# Nanobody mutations at the surface of a fimbrial protein

The binder covers a patch of loops and neighbouring strands on a fimbrial protein from Gammaproteobacteria, where threonines and small nonpolar side chains lie among charged ones. Nothing here is measured at the bench: all structures and effects on binding are computed.

Target sequence: MSFHGTLVAPPCTISNGKTIDVVFGNNLGVNKIDGNNYKQPVNYTVECEAGYSANSLAITVDTTVPTAFDGSAVNTDKTGLGIRILVEGQPVTFAQRRAVVNPASPPKIEAVPVQDPAVKLEVGAFEATMTLRADYM

Starting nanobody: QVQLQESGGGLVQAGGSLRLSCAASGNFSSIYAFGWYRQAPGKEREFVAGIDRKYSLLADSVKGRFTISRDNAKNTVYLQMNSLKPEDTAVYYCAALFKTVNRMYWGQGTQVTVSS

Co-folded model of the target and the binder:
């Protein structure tokens, strides 16, 4: 059996493969975490090779475990606290491709804290992680 | 460097069972969470199950039929799939999130085929 093919780099990358930090600040009121307050932009860029056609480009938001109380939120290391992801103002569906018409003006992504109503949030710092990747339709 | 290796896929008759495993290897401190996704031909990749240190979650389409568990000593996640249906036919992908690395890793996938 012979293998034939050409290995090629992906035609587009997200923020040159670098981590995108989203900062919510240090004075979040627990009683104000309601899925609307403290919304922050997710500032990212899409870098494509010269000559790339945008007709097949998509973006996908991934997580390993969404929160049980909000299917559009990633879990944080603080019990009862999630980060809801919005794409063009709408709650995300994880692992679903979203077309990118213009890589120079990619879909708007925002992050907003949400909380589980059954859990009393404790004060303190938190951290969450998600993955944003280029995908092709 | 981290690698994920899925195993346990194969061909099974409807109503049967399979157990998928995904073992993480390489240089890492700890695994925060594992996830299972699947992708049937011509369809989008979809969430199946996930487990972290505090929570587990199953997609509605598999509740009551699948269970997820992890063995932290072996850095391995399991997906027990019971009462399999032809619509469960897909490539199943393991994903892992490492606490000290700000990125999610994917396995290469294992094929599950459920014949009627």
């Amino acid at each position: 059996m012979s293998f034939h093919g050409t290995l090629v780099a992906p035609p587009c990358t997200i923020s040159n493969g670098k981590t995108i930090d989203v900062v919510f600040g240090n004075n979040l009121g627990v009683n104000k975490i309601d899925g609307n307050n403290y919304k922050q932009p997710v500032n990212y860029t899409v870098e494509c090779e010269a000559g790339y056609s945008a007709n097949s480009l998509a973006i996908t938001v991934d997580t390993t475990v969404p929160t049980a109380f909000d299917g559009s939120a990633v879990n944080t290391d603080k019990t009862g606290l999630g980060i809801r992801i919005l794409v063009e103002g709408q709650p995300v569906t994880f692992a679903q491709r979203r077309a990118v018409v213009n890589p120079a003006s990619p879909p708007k992504i925002e992050a907003v804290p949400v909380q589980d109503p059954a859990v009393k949030l404790e004060v303190g710092a938190f951290e969450a992680t998600m993955t944003l990747r280029a995908d092709y339709m | 460097q981290v690698q994920l290796q899925e195993s346990g896929g194969g061909l099974v008759q409807a109503g049967g069972s399979l157990r998928l495993s995904c073992a993480a290897s390489g240089n890492f401190s700890s695994i925060y969470a594992f996830g299972w996704y699947r992708q049937a031909p011509g369809k989008e990749r979809e969430f199946v199950a996930g487990i972290d240190r505090k929570y587990s979650l199953l997609a509605d389409s598999v509740k009551g039929r699948f269970t997820i568990s992890r063995d932290n000593a072996k850095n391995t996640v399991y997906l027990q799939m019971n009462s399999l249906k032809p619509e469960d036919t897909a490539v199943y992908y393991c994903a892992a999130l490492f606490k000290t690395v700000n990125r999610m890793y994917w396995g290469q996938g294992t094929q599950v085929t459920v014949s009627s």

Numbering is sequential along each chain and follows no antibody scheme. All mutations are in the binder, and each mutant is compared with its parent, the best design so far.

## Y55H/L57F

Y55H/L57F likely gives a far poorer binder than the parent. In CDR2, Y55 rests against target N75 and hydrogen-bonds to the backbone of target G80, while L57 covers target P66 and A68. Histidine shortens one side chain and phenylalanine enlarges the other, but the mutant cannot be placed reliably, so its contacts are unknown.

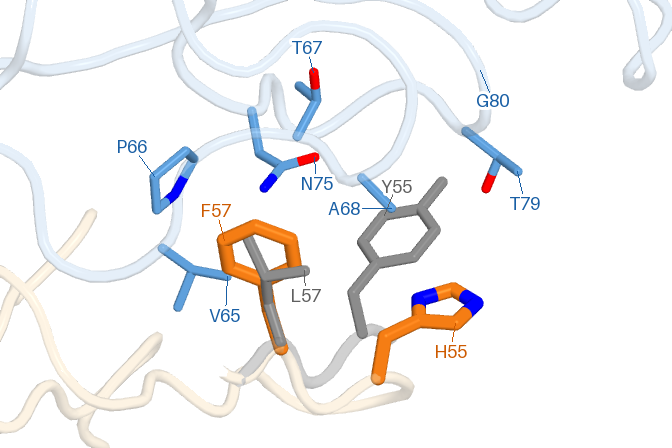
Y55H/L57F overlaid on the parent's pose near target P66, A68, N75 and G80, with old side chains gray, new ones orange and target residues blue. Throughout, dashed lines are the polar contacts of just the one model drawn; the text goes by what most predictions agree on, which may be fewer bonds.

## I51L/Y55W

I51L/Y55W leaves the predicted hold on the target much looser. I51 in CDR2 only grazes target V65, while tryptophan at 55 adds bulk and removes the hydroxyl. No dependable binding mode emerges to show which change matters.

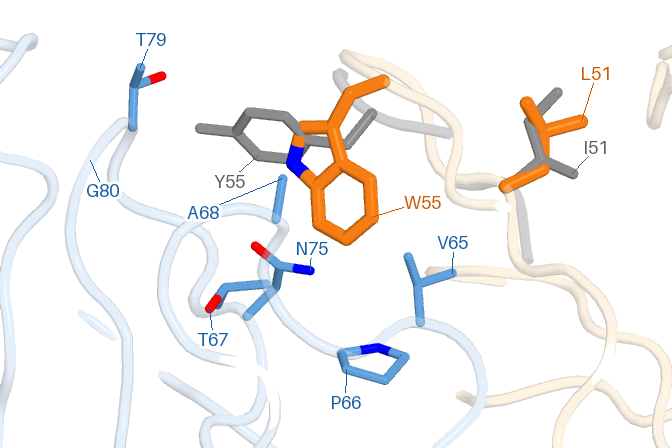
I51L/Y55W overlaid on the parent's pose near target V65, N75 and G80.

## G35L/D52N

In G35L/D52N, the modelled interaction is greatly weakened. G35 in CDR1 lies just within reach of target T64, and D52 in CDR2 brushes target V65 and N75. The mutant's placement is uncertain, but leucine may not fit where glycine sits.

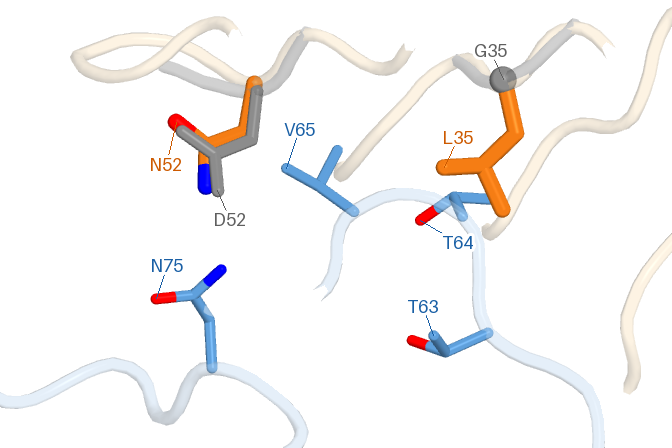
G35L/D52N overlaid on the parent's pose near target T64, V65 and N75.

## G35L/D52L

G35L/D52L severely compromises predicted affinity, again with no reliable pose. The similar outcome with a polar or a nonpolar residue at 52 casts suspicion on the shared G35L, although it is never tested alone.

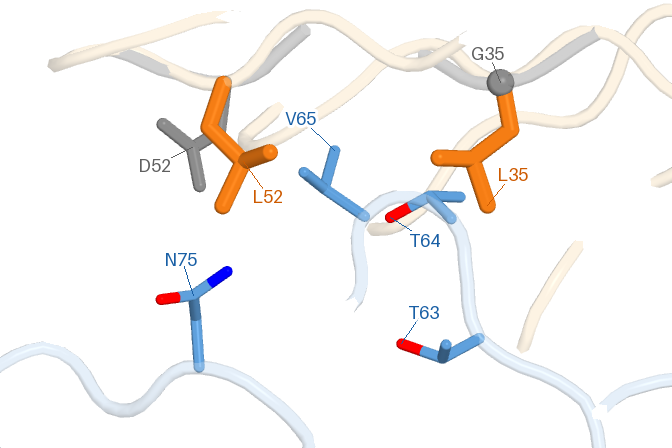
G35L/D52L overlaid on the parent's pose near target T64, V65 and N75.

## I51V/L57K

Per the model, I51V/L57K probably lowers affinity sharply. Valine trims a marginal contact with target V65, and lysine brings a charge to the position facing nonpolar target P66 and A68. That mismatch is plausible, but the complex is too uncertain to confirm it.

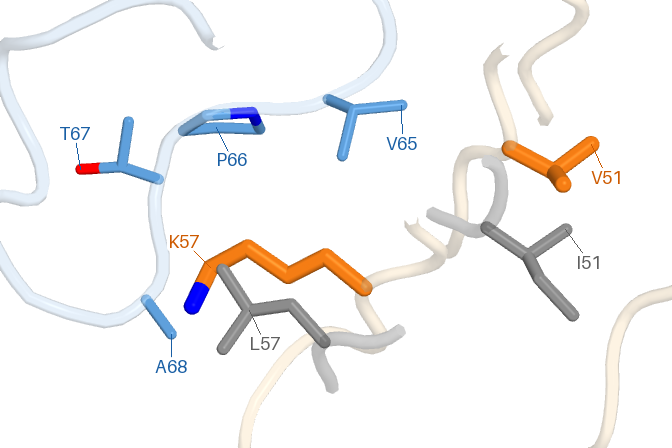
I51V/L57K near target V65, P66 and A68.

## D52R/L57V

D52R/L57V likely gives a far better binder and becomes the parent. R52 lies against target V65 and N75, which aspartate scarcely reaches, and V57 keeps target A68 while exchanging P66 for V65. A longer side chain at 52 and a compact one at 57 may fit this surface more closely.

Framework E44, R45 and F47 gain contacts with target R97, A95 and V65, respectively. Meanwhile K54, Y55 and N102 lose contacts with target D77, N75 and T19.

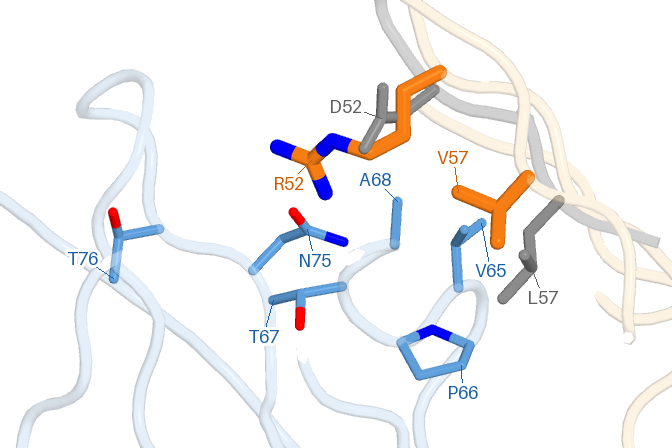
D52R/L57V near target V65, P66, A68 and N75.

## V57T/A95K

V57T/A95K leaves the computed hold much looser. Threonine puts a hydroxyl at the position covering target V65 and A68, and lysine replaces a small CDR3 residue that skims target T64. Either could be disruptive, and no trustworthy pose distinguishes them.

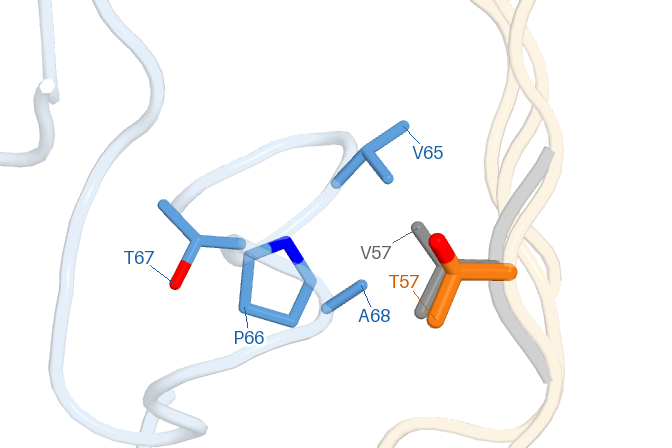
V57T overlaid on the parent's pose near target V65 and A68.

## A33M/V57Y

In A33M/V57Y, the predicted interaction is greatly weakened. A33 in CDR1 sits against target T64, and V57 against target V65 and A68. Enlarging both may cause crowding, though the mutant's contacts cannot be assigned.

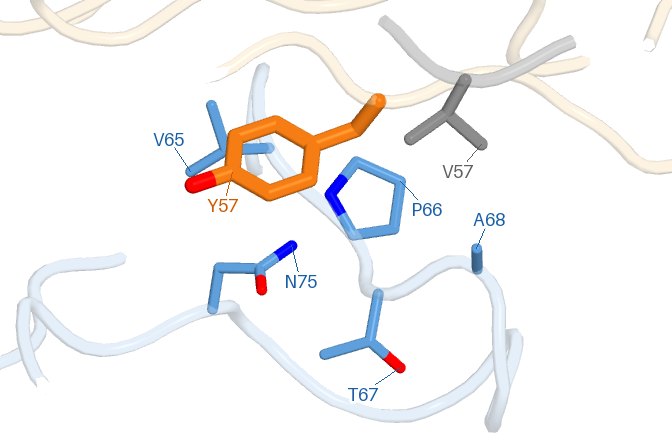
V57Y near target V65, P66, A68 and N75.

## A33S/N102R

A33S/N102R boosts predicted affinity and becomes the parent. S33 turns a nonpolar contact with target T64 into a hydrogen bond while adding little bulk. In CDR3, N102 lies against target T129, whereas the longer, positive R102 forms a salt bridge with target D21. Both new bonds may contribute.

Y55 also regains target N75 and hydrogen-bonds to the backbone of target A68. F47 loses its contact with target V65, and R52 draws back from V65 and N75.

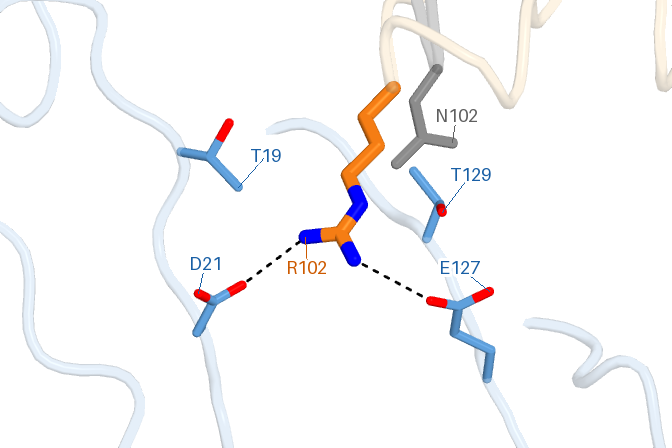
N102R near target T19, D21, E127 and T129.

## S33P/R102G

Per the model, S33P/R102G probably lowers affinity sharply. P33 only brushes target T64 and V65, and G102 scarcely reaches target T129. The hydrogen bond and salt bridge both disappear, as do Y55's contacts with target A68 and N75, which together could account for the decline.

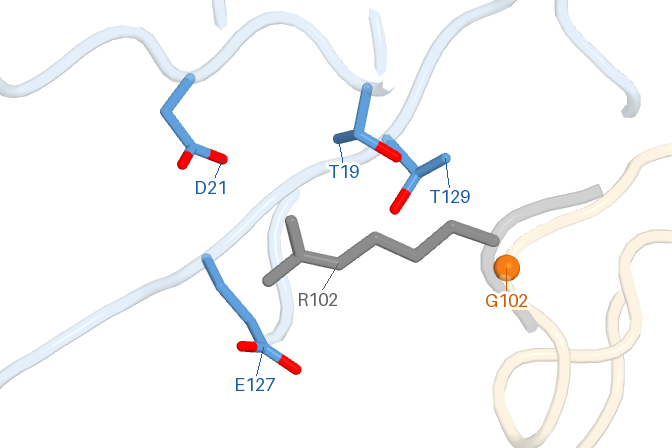
R102G near target D21 and T129.

## R52Y/M104D

R52Y/M104D likely gives a poorer binder despite new polar contacts. Where R52 makes only glancing contact, Y52 lies against target V65, N75 and T76 and hydrogen-bonds to the target backbone at T76 and D77. In CDR3, D104 gains a hydrogen bond to target T131 and a salt bridge with target R133, but gives up methionine's coverage of target D62, T63 and T64. That loss, along with Y55's release of target A68 and N75, may outweigh the gains.

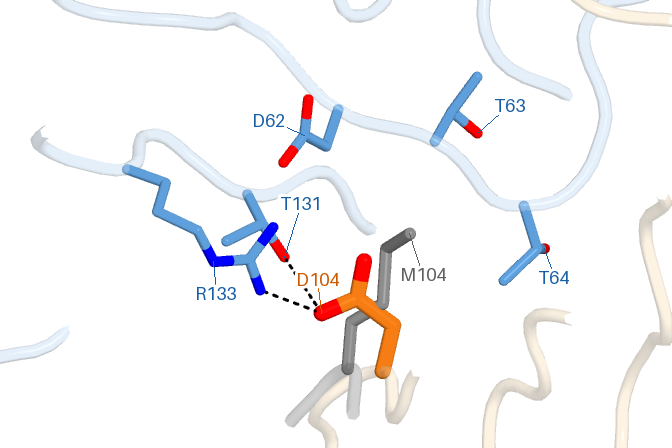
M104D near target D62, T63, T64, T131 and R133.

## F34K/R52L

F34K/R52L leaves the predicted hold much looser. CDR1 residue 34 grazes target T64 both before and after, and L52 remains marginal at target V65 and T76, no longer reaching D77. These contacts do not explain the decline. Position 34 usually points into a nanobody's core, where lysine could be destabilizing.

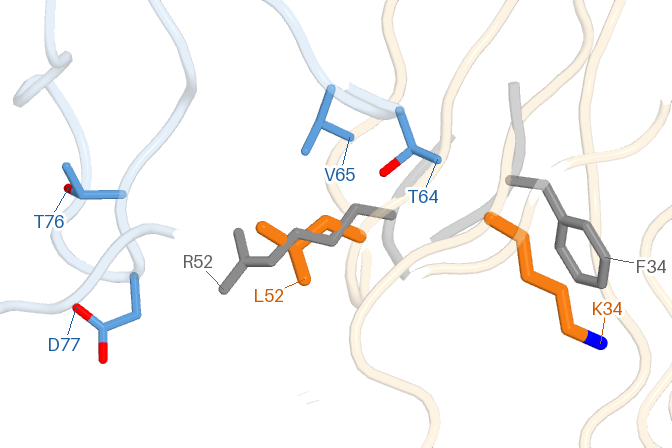
F34K/R52L near target T64, V65, T76 and D77.

## S30G/Y32S

In S30G/Y32S, the modelled interaction is roughly preserved, and the parent is retained. In CDR1, position 30 has no lasting target contact in either form, and Y32S removes only a faint one with target D77. Both positions appear peripheral. F47 and R52 settle against target V65, and R52 against N75, without evident benefit.

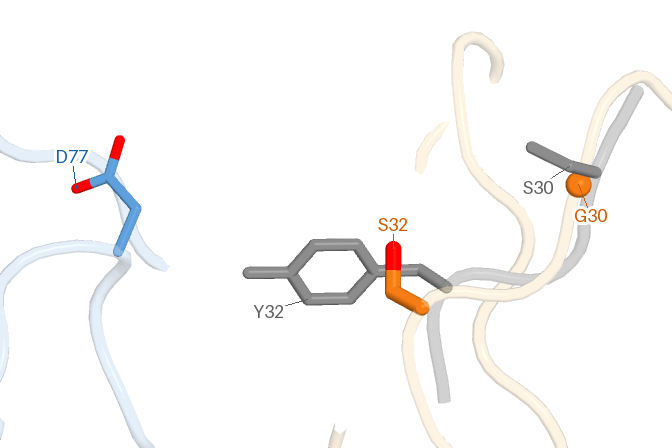
S30G/Y32S near target D77.

## S33H/A96Q

S33H/A96Q severely compromises predicted affinity. H33 loses serine's hydrogen bond and merely skims target T64 and V65, while CDR3 residue 96 stays marginal at T64. Y55 also loses its close fit against target N75. The larger side chains may be hard to accommodate around T64.

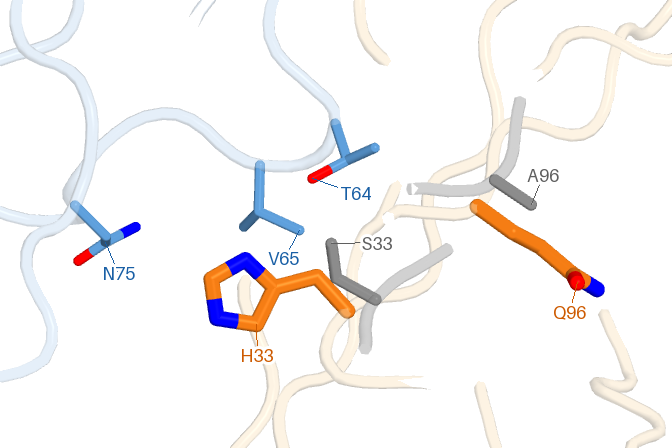
S33H/A96Q near target T64, V65 and N75.

## S33F/Y55F

Per the model, S33F/Y55F probably lowers affinity sharply. Both mutations remove a hydroxyl from a hydrogen-bonding residue: S33 bonds to target T64, and Y55 to target N75 and the A68 backbone. Those losses, or the bulk at 33, may be responsible, but the mutant has no reliable placement.

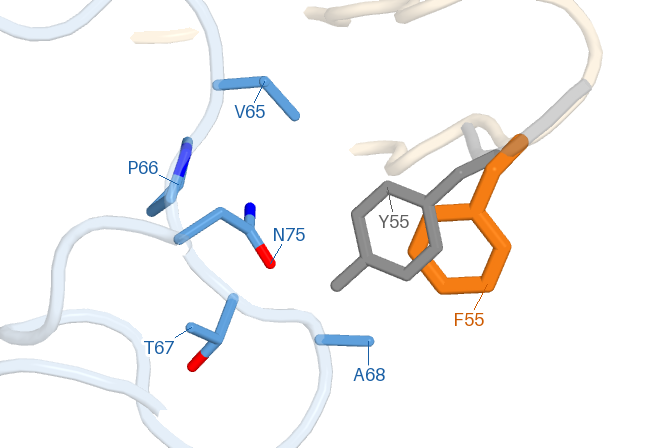
Y55F overlaid on the parent's pose near target A68 and N75.

## R52Q/R53G

R52Q/R53G likely gives a better binder and is carried forward. R52 only brushes target V65, T76 and D77, whereas the shorter Q52 hydrogen-bonds to target N75, a natural pairing of amides. Y55 gives up its own bond to N75, V57 leaves target V65, and both gain target T67. Position 53 has no lasting target contact before or after, but glycine could help CDR2 adjust, so the gain cannot be assigned to Q52 alone.

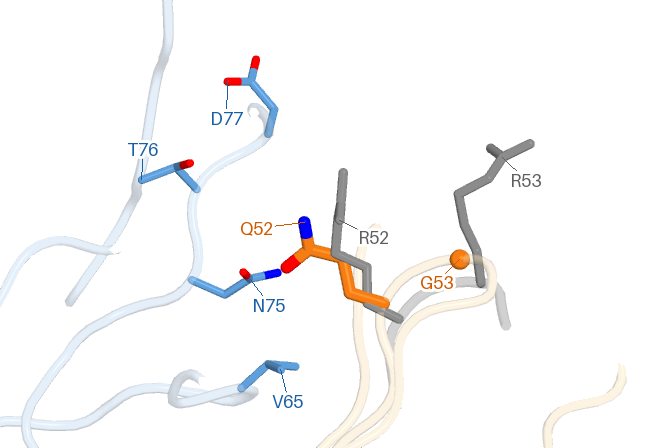
R52Q/R53G near target V65, N75, T76 and D77.

## A33S/D52Q/R53G/L57V/N102R

The best design carries these five mutations. It is predicted to bind far better than the starting nanobody, and its interface is modelled with confidence.

Final nanobody: QVQLQESGGGLVQAGGSLRLSCAASGNFSSIYSFGWYRQAPGKEREFVAGIQGKYSVLADSVKGRFTISRDNAKNTVYLQMNSLKPEDTAVYYCAALFKTVRRMYWGQGTQVTVSS

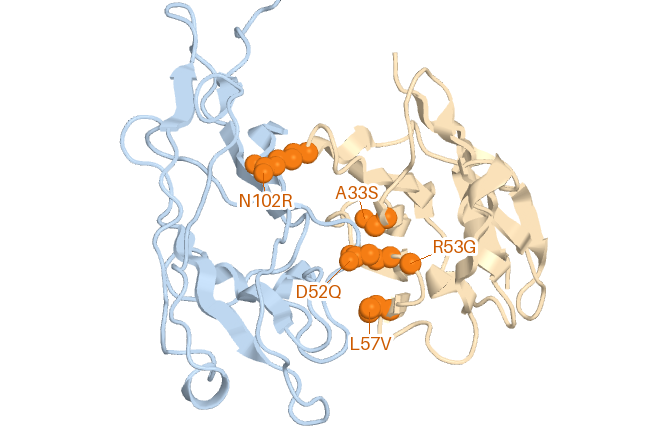
The final complex, with the target pale blue, the binder pale orange and side chains that differ from the start as orange spheres.

## What the target asks of a binder

The predictions favor close coverage of target D62 to A68. In the binder, that means a small hydrogen-bonding residue at 33 for target T64, methionine at 104 across target D62 to T64, and a compact nonpolar residue at 57 against target T67 and A68. They also favor glutamine at 52 for target N75, with tyrosine retained at 55 and glycine at 53.

Complementary charges accompany this core: binder R102, K99 and E44 pair with target D21, E127 and R97, respectively. Binder Y37, F47, L97 and W106, never varied, contact target T63, P66, T129 and D62.

The predictions disfavor bulk at binder positions 33, 35, 95 and 96 around target T64, aromatic or polar replacements at 57, substitution of Y55, and charge at 34 or 104. Because every mutant changes two residues, these preferences are inferences from pairs.